Side-chain swaps in an antibody Fv against an archaeal DUF1805 protein

The surface covered by the binder lay in the C-terminal part of the target, an archaeal DUF1805 domain-containing protein. It combined helical segments, a short stretch of strand and the loops between them, and offered charged side chains, hydrophobic side chains and exposed backbone.

Target sequence: MVFIEQIKLKGGIALGLKFEMQHASLIVVKAERGFVMCGYLDISTAEKLGDVAVRVSGVNTFEDVLTAEVKSITPQAKELGITLGMRAKDALELMF

Starting Fv, heavy and light variable domains: VH: QVQLVQSGAEVKKPGSSVKVSCKASGYTISRYEMHWVRQAPGQGLEWIGYIFLRLGTTEYNQKFKDKATITADESTNTAYMELSSLRSEDTAVYYCARNDGYGLYWGQGTLVTVSS VL: DIQMTQSPSTLSASVGDRVTITCSASSSIDYVHWYQQKPGKAPKLLIYTTSKLASGVPARFSGSGSGTEFTLTISSLQPDDFATYYCHQYGGGSLTFGQGTKVEVK

Computed backbone of the complex, before any changes:
């Protein structure tokens, strides 16, 4: 199954994409200036591309993503004040 | 270059309060988390809490929730931590520290001594 | 809260020794940071995300680990390395430090 949702946050509307894989979901939440990725995706690739990106793990729903703690960040995300251990919801707010 | 400069050492009596300042330069303090950490003589590091003005958040270690008050003034680029009802076990070096995304970068520390 | 326990608490070593410090978490975590603190000085970030050297940190320092067990290694101890080392993690809205490991001259 594929799920696409608008996620209303304080600073704007993010777009969530969830694709059910075999044992977990590929899940991303994209804001205006960056995105949150799940454990299936590679933060090093986002860094090489110059993306504002953060990575969380152990997530299967959009709510899981919003409450999850940031495990990795790109340098461009760092320049927005995003930190390791921050809740992904807060990281998304800094991306508007 | 980023610098955090803290106010000078304080000697206080039990029951009083103290307010430690941390002036930042080289960046705007509202854009990053500002943490406070203490270290009693001969002891390890103990996290007190943080403030993040851009998100409007202040978080405390539960141990310090009724002891510490963390504030910041963006117009002077200065963070503050006030300790109330001081006791001798509050004698420690108090650090401010900026979380720049990958870890903490620390001020020089402020010794607060609580004695009769 | 996740408890961080360092081992050993104190370590006596000579210049040139290989030094290994461990940090154990009470439950699985993704990474730790390591700080070096010299007497009378503020802590300084040494290693972030388990294995990445902070700016200006000599290559004799390295970090590794996963799950609940993490290590800091100094391949050949130098005079400048006698200090106290702390592991640290940030998660669940709080920071937690290990109790510290003092590396002192033998």
């Amino acid at each position: 199954m594929v799920f696409i949702e608008q996620i209303k946050l304080k600073g704007g509307i993010a777009l969530g994409l969830k694709f059910e894989m075999q044992h977990a979901s590929l899940i991303v939440v994209k804001a205006e200036r960056g995105f949150v990725m799940c454990g299936y995706l590679d933060i090093s690739t986002a860094e090489k591309l110059g993306d504002v990106a953060v990575r969380v793990s152990g997530v299967n729903t959009f709510e899981d993503v919003l409450t999850a703690e940031v495990k990795s960040i790109t340098p461009q995300a760092k320049e927005l004040g995003i930190t390791l251990g921050m809740r992904a919801k807060d990281a998304l707010e800094l991306m508007f | 270059q980023v610098q955090l400069v803290q106010s000078g050492a304080e000697v206080k009596k039990p029951g009083s309060s103290v307010k430690v300042s941390c002036k930042a330069s080289g960046y705007t303090i509202s854009r990053y988390e500002m943490h406070w950490v203490r270290q009693a003589p001969g002891q390890g590091l103990e996290w007190i809490g943080y403030i993040f003005l851009r998100l409007g958040t202040t978080e405390y270690n539960q141990k310090f929730k009724d002891k510490a008050t963390i504030t910041a003034d963006e117009s002077t680029n200065t963070a503050y931590m006030e300790l109330s009802s001081l006791r001798s076990e509050d004698t420690a070096v108090y650090y401010c520290a900026r979380n720049d995304g990958y870890g903490l970068y620390w001020g020089q520390g402020t010794l607060v001594t609580v004695s009769s | 809260d996740i408890q961080m326990t360092q081992s050993p608490s104190t370590l006596s070593a000579s210049v040139g020794d290989r030094v290994t410090i461990t940090c154990s978490a009470s439950s699985s975590i993704d990474y730790v940071h390591w700080y070096q603190q010299k007497p009378g000085k503020a802590p300084k970030l040494l290693i972030y995300t388990t294995s990445k050297l902070a700016s200006g940190v000599p290559a004799r320092f390295s970090g590794s680990g996963s799950g609940t067990e993490f290590t800091l290694t100094i391949s050949s101890l130098q005079p400048d390395d006698f200090a106290t080392y702390y592991c640290h993690q940030y998660g669940g809205g709080s920071l937690t430090f290990g109790q510290g490991t003092k590396v002192e001259v033998k």

Numbering is sequential along each chain. Residues marked heavy or light belong to the binder, and all others to the target. Every structure and binding outcome here was computed, and none was measured.

In the starting model, heavy CDR1 met Lys78, Glu79 and Gly81, while heavy CDR2 reached Leu80, Met86, Asp90 and Leu94. Heavy CDR3 lay along Ile73, Lys78, Thr83 and Leu84, and the light chain met Glu69, Lys71 and Leu84. Each candidate was made from the template, meaning the best design up to that point, and compared with it.

1. If tested, light T49N was predicted to come out about level with the template. Light Thr49, in CDR2, only grazed Leu84, and asparagine did the same. Exchanging one small polar group for another at the rim apparently altered little, and the template was kept.

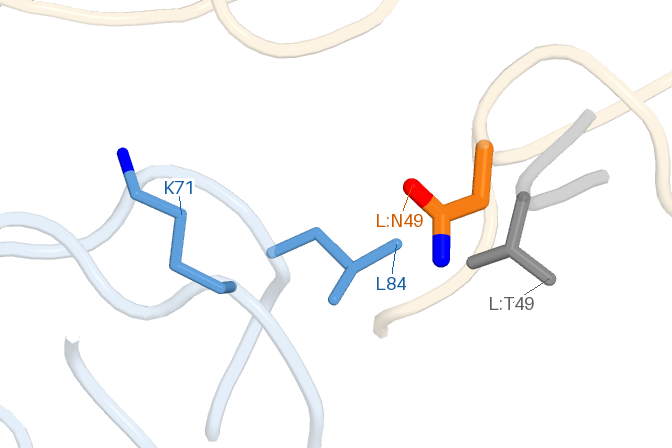
Light T49N near target Lys71 and Leu84, with the old side chain gray, the new one orange and target residues blue, as in all the close-ups. Dashes in these pictures mark polar contacts in a single prediction; the text goes by what most predictions agree on, which may be fewer bonds.

2. With heavy F52L, the modelled association with the target seemed to improve. Heavy Phe52, in CDR2, had rested against Met86 and Leu94, whereas leucine merely brushed them. Elsewhere, heavy Glu33 came to lie against Thr83, and heavy Leu55 reached Glu93. The smaller side chain, still hydrophobic, may have let its neighbours settle closer to the target. This candidate became the template.

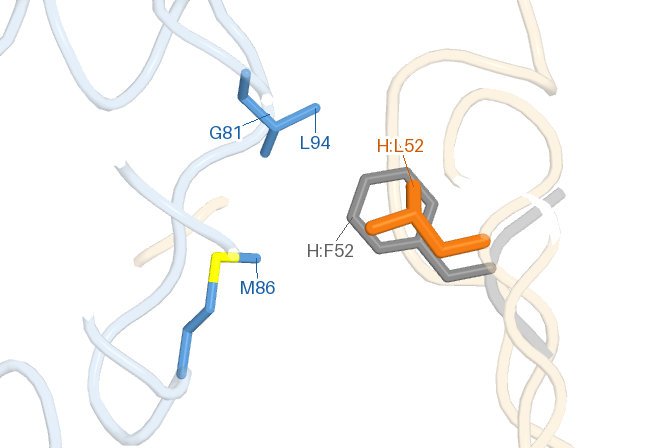
Heavy F52L with target Gly81, Met86 and Leu94.

3. Given heavy R31P, D100N and Y102F together, the candidate was expected to fall short of the template in binding. Proline at heavy 31, like arginine, made only glancing contact. In CDR3, heavy Asn100 lost the salt bridge and main-chain hydrogen bond that aspartate had made with Lys78, while heavy Phe102 kept the tyrosine's packing against Ile73, Lys78 and Leu84. Heavy Tyr32 also lost its hydrogen bond to the Lys78 backbone, and heavy Glu33 its packing with Thr83. A general loosening around Lys78 was a plausible cause, but no single swap could be blamed, and none was kept.

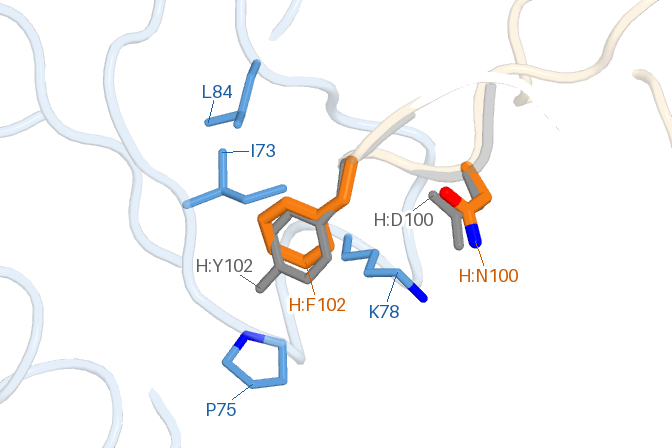
Heavy Y102F and D100N with target Ile73, Pro75, Lys78 and Leu84.

4. Heavy E33R, if tested, was predicted to come out far behind the template. Heavy Glu33, in CDR1, had lain against Thr83 and hydrogen-bonded to it. With arginine the binder adopted a different pose, in which the new side chain only skimmed the stretch from Lys78 to Gly81. A longer, positively charged group probably could not be housed beside Thr83 in the original arrangement. The swap was dropped.

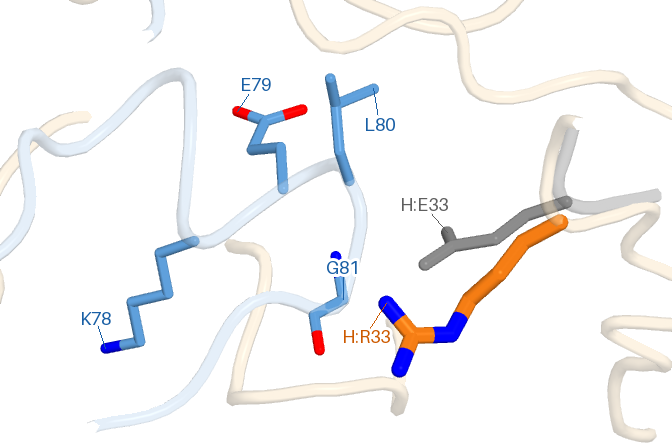
Heavy E33R with target Lys78, Glu79, Leu80 and Gly81, the old binder laid onto the new pose.

5. With heavy N99Y, the computed association seemed to deteriorate. Tyrosine at this CDR3 position lay against Thr83, as asparagine had, but heavy Glu33 lost both its hydrogen bond and its packing there. The ring appeared to crowd a neighbour without finding any new partner of its own, so heavy Asn99 stayed.

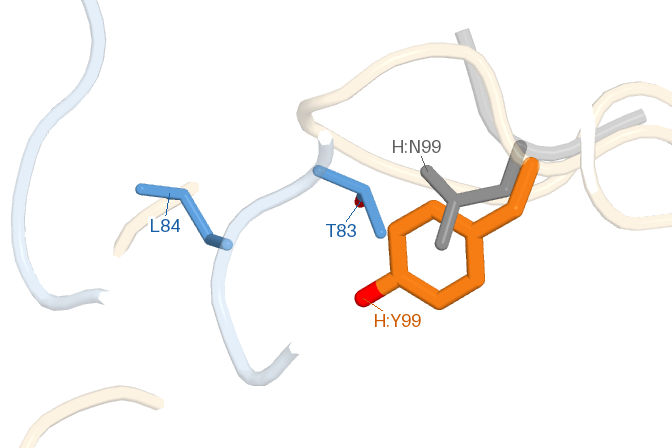
Heavy N99Y with target Thr83 and Leu84.

6. Given light G92L, the candidate was expected to surpass the template in binding. Light Gly92, in CDR3, had hydrogen-bonded through its main chain to Glu69 and to the Gly85 backbone. Leucine kept the Gly85 bond, exchanged the Glu69 bond for one to Arg87, and laid its side chain against both Glu69 and Arg87. Charged residues have aliphatic stems that can support a hydrophobic partner, and this added packing probably outweighed two costs: light Asp30 now sat near the like charge of Glu69, and light Tyr31 lost a hydrogen bond to the Gly85 backbone. The candidate became the template.

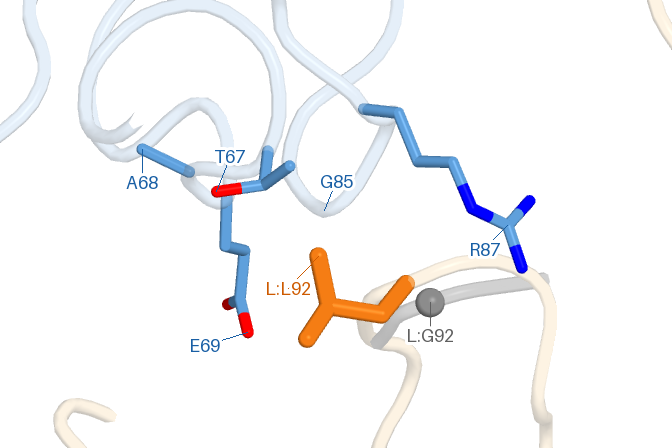
Light G92L with target Thr67, Ala68, Glu69, Gly85 and Arg87.

7. A candidate combining heavy R31Y, heavy Y102F and light L92F was predicted to come out behind the template. Heavy Tyr31 remained marginal, and heavy Phe102 preserved the packing of the tyrosine it replaced. Light Phe92 held its main-chain bonds and its contact with Glu69 but no longer rested against Arg87, while heavy Glu33 lost its packing with Thr83. A flat ring may have fitted the site less well than branched leucine, although the swaps were not separated. All were discarded.

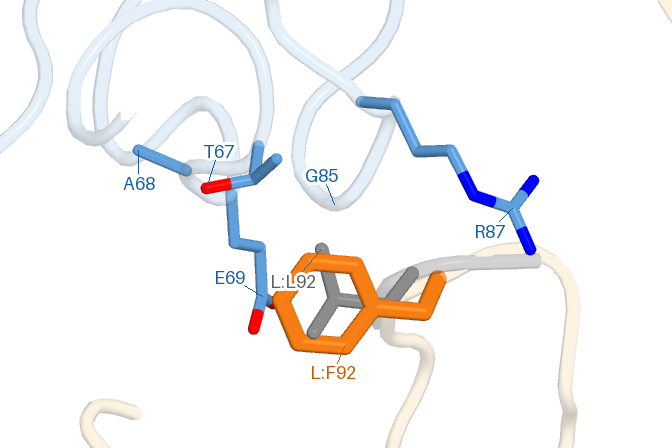
Light L92F with target Thr67, Ala68, Glu69, Gly85 and Arg87.

8. With heavy L55W, the predicted association deteriorated sharply. Heavy Leu55, in CDR2, had nestled against Asp90, Glu93 and Leu94 on a target helix. With tryptophan the binder could not be placed reliably, so no new contacts could be read. The indole was presumably too bulky for this spot, and leucine was retained.

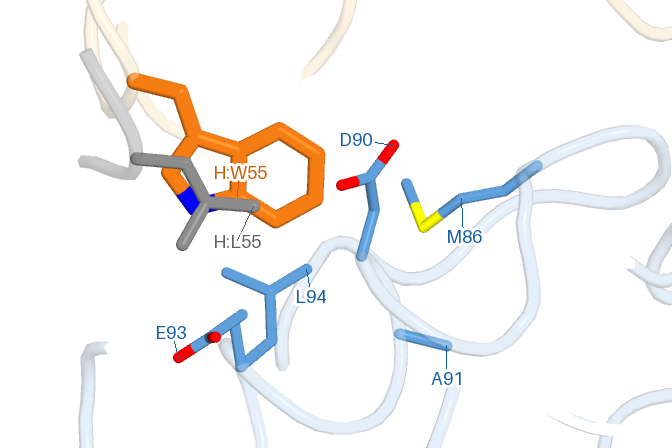
Heavy L55W with target Met86, Asp90, Ala91, Glu93 and Leu94.

9. Given heavy G101V, binding was expected to fall short of the template's. Heavy Gly101, in CDR3, had formed a backbone-to-backbone hydrogen bond with Leu84. Valine gave this up for a main-chain bond to Thr83 and packing against Ile73, Lys78, Thr83 and Leu84. Heavy Arg31 gained contacts with Leu80 and Leu94, but heavy Tyr32 lost its bond to the Glu79 backbone and heavy Glu33 let go of Thr83. The added contacts apparently did not repay the disturbance of a close backbone fit, and glycine stayed.

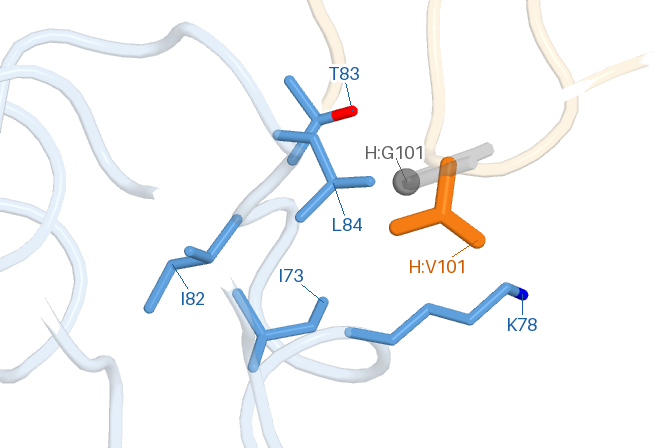
Heavy G101V with target Ile73, Lys78, Ile82, Thr83 and Leu84.

10. If tested, light T49M was predicted to finish roughly even with the template. Methionine reached far enough to lie against Leu84, which threonine had only grazed. The hydrophobic pairing was chemically reasonable but brought no evident gain, suggesting, as asparagine had, that little depended on this position. The template was unchanged.

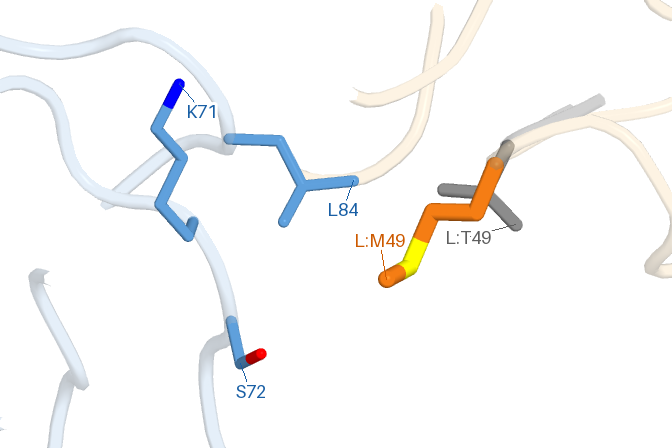
Light T49M with target Lys71, Ser72 and Leu84.

11. With heavy G101N, the modelled association seemed to deteriorate severely. Where glycine had bonded to the Leu84 backbone, asparagine left the complex without a dependable pose. Taken with valine, this suggested that the site had little room for a side chain, whether polar or hydrophobic, or that the loop needed glycine's backbone freedom. The swap was rejected.

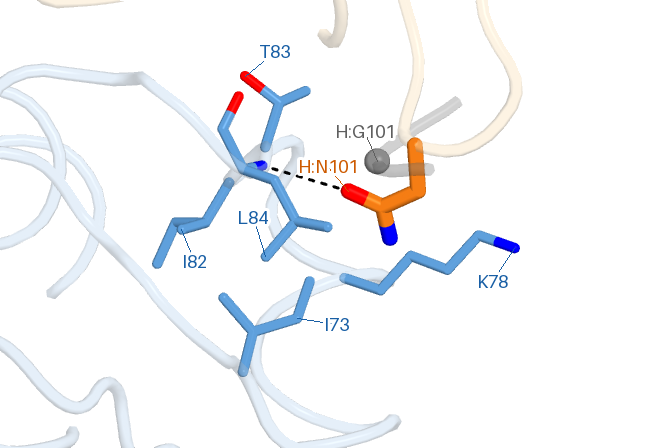
Heavy G101N with target Ile73, Lys78, Ile82, Thr83 and Leu84.

12. Given heavy Y102V, the candidate was expected roughly to equal the template in binding. Valine kept the packing against Lys78 and Leu84 but did not reach Ile73. Light Tyr31 gained a hydrogen bond to the Lys71 backbone, while the heavy Asp100 salt bridge to Lys78 disappeared, as did the bonds from heavy Tyr32 to Glu79 and from light Leu92 to Arg87. The contacts did not explain why these losses cost so little, though the aromatic ring seemed dispensable. The template kept its tyrosine.

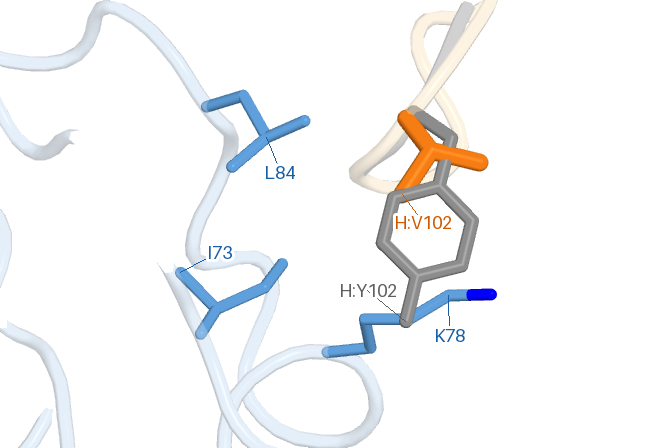
Heavy Y102V with target Ile73, Lys78 and Leu84.

13. Heavy D100T was predicted to come out about level with the template. The salt bridge to Lys78 gave way to a hydrogen bond from the threonine's main chain. Heavy Arg31 gained packing and a backbone contact at Leu80, and heavy Glu33 lost its hold on Thr83. Exposed ion pairs often yield little net energy, since both partners must shed water, which may explain the tolerance. The Glu33 contact, also lost in several poorer candidates, evidently did not decide the outcome alone. The swap was not carried forward.

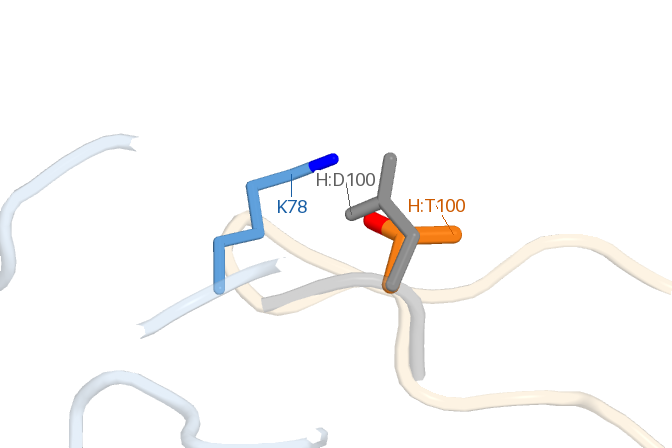
Heavy D100T with target Lys78.

14. With heavy R31T, Y32F and E33Q together, the computed association seemed to improve. Heavy Thr31 settled against Leu80, which arginine had only brushed in the template. Heavy Phe32 stayed over Gly81 but, lacking a hydroxyl, gave up the hydrogen bonds to the Lys78 and Glu79 backbone. Heavy Gln33 only skimmed Thr83 and Met86, where glutamate had bonded to Thr83. Light Tyr31 gained a bond to the Lys71 backbone, light Asp30 was no longer close to Glu69, and light Leu92 lost its bond to Arg87. A less charged CDR1 may have been easier to bury, but the credit belonged to the set, which entered the template whole.

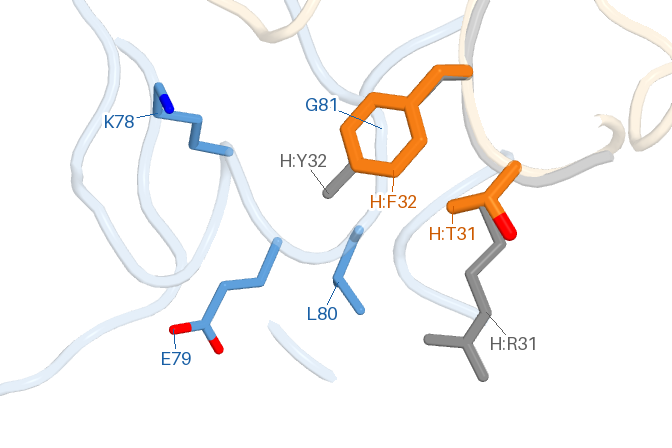
Heavy Y32F and R31T with target Lys78, Glu79, Leu80 and Gly81.

15. Given heavy T58I, binding was expected to be about equal to the template's. Neither residue at this CDR2 position made lasting contact with the target. Heavy Arg54 and light Tyr31 gained hydrogen bonds to the backbone of Leu94 and Val70 respectively, and light Leu92 reached Ala68, but these indirect shifts brought no clear advantage. Threonine was kept.

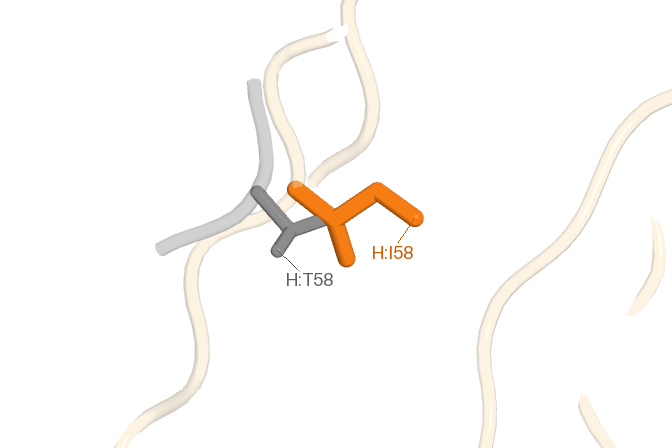
Heavy T58I, with no target residue close enough to be drawn.

16. If heavy R54W, heavy G101K and light L92T were tested together, the candidate was predicted to come out far behind the template. No reliable pose emerged. In the template, heavy Arg54 had lain against Leu94 near the like charge of Arg33, heavy Gly101 had bonded to Leu84, and light Leu92 had rested on Glu69 and Arg87. Earlier results at heavy 101 made lysine a likely contributor, though the other swaps could not be cleared. None was kept.

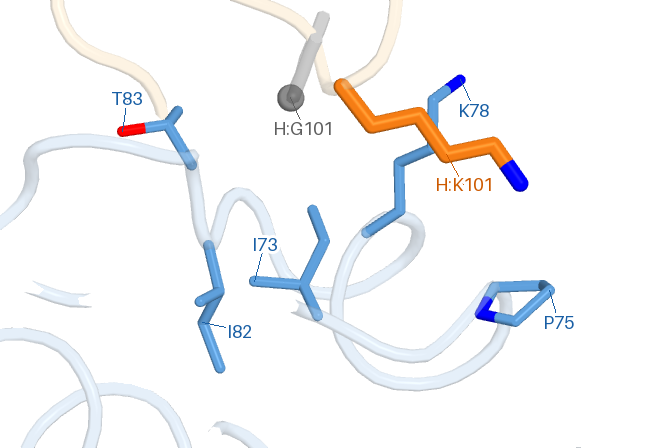
Heavy G101K with target Ile73, Pro75, Lys78, Ile82 and Thr83, the variant laid onto the earlier design's pose.

17. With heavy G56D, the modelled association seemed to hold. Neither glycine nor aspartate at this CDR2 position engaged the target steadily, so the new charge presumably faced solvent. The template stayed as it was.

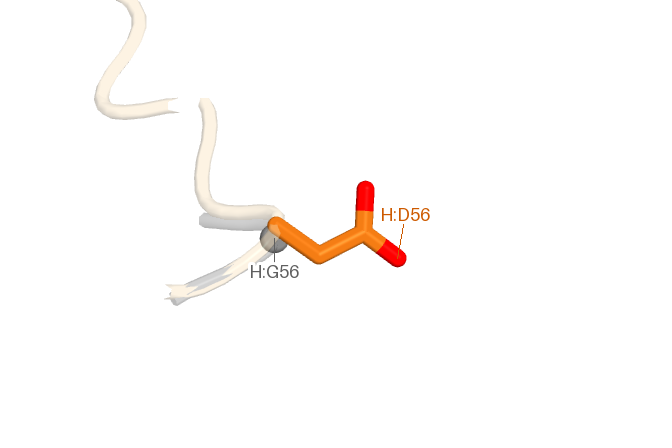
Heavy G56D, with no target residue close enough to be drawn.

The best design overall was candidate 14, carrying heavy R31T, Y32F, E33Q and F52L with light G92L. Its interface was modelled with confidence, and it was predicted to bind far better than the starting Fv.

Final design: VH: QVQLVQSGAEVKKPGSSVKVSCKASGYTISTFQMHWVRQAPGQGLEWIGYILLRLGTTEYNQKFKDKATITADESTNTAYMELSSLRSEDTAVYYCARNDGYGLYWGQGTLVTVSS VL: DIQMTQSPSTLSASVGDRVTITCSASSSIDYVHWYQQKPGKAPKLLIYTTSKLASGVPARFSGSGSGTEFTLTISSLQPDDFATYYCHQYGLGSLTFGQGTKVEVK

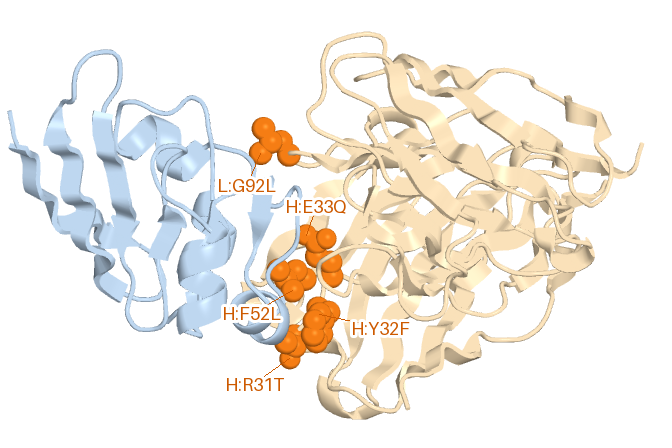
The whole final complex, with the target pale blue, the binder pale orange and the side chains that differ from the start as orange spheres.

For this target, the predictions favored close backbone contact flanked by hydrophobic side chains of moderate size. At the centre, they favored glycine at heavy 101, bonded to the Leu84 backbone, with compact asparagine at heavy 99 against Thr83 and tyrosine or valine at heavy 102 against Lys78 and Leu84. Leucine was preferred at heavy 52 near Met86 and Leu94, at heavy 55 against Asp90, Glu93 and Leu94, and at light 92, where it lay on Glu69 and Arg87 and bonded to the Gly85 backbone. Threonine, phenylalanine and glutamine at heavy 31 to 33 were favored as a group.

Light Asp30 and Tyr31 held Lys71, and light Tyr90 covered Leu84 and Gly85, but none was varied. The salt bridge from heavy 100 to Lys78 appeared replaceable, and light 49, heavy 56 and heavy 58 were indifferent to the swaps tried. The predictions argued against adding a side chain at heavy 101, placing arginine at heavy 33, or putting large aromatic rings at heavy 55 and heavy 99.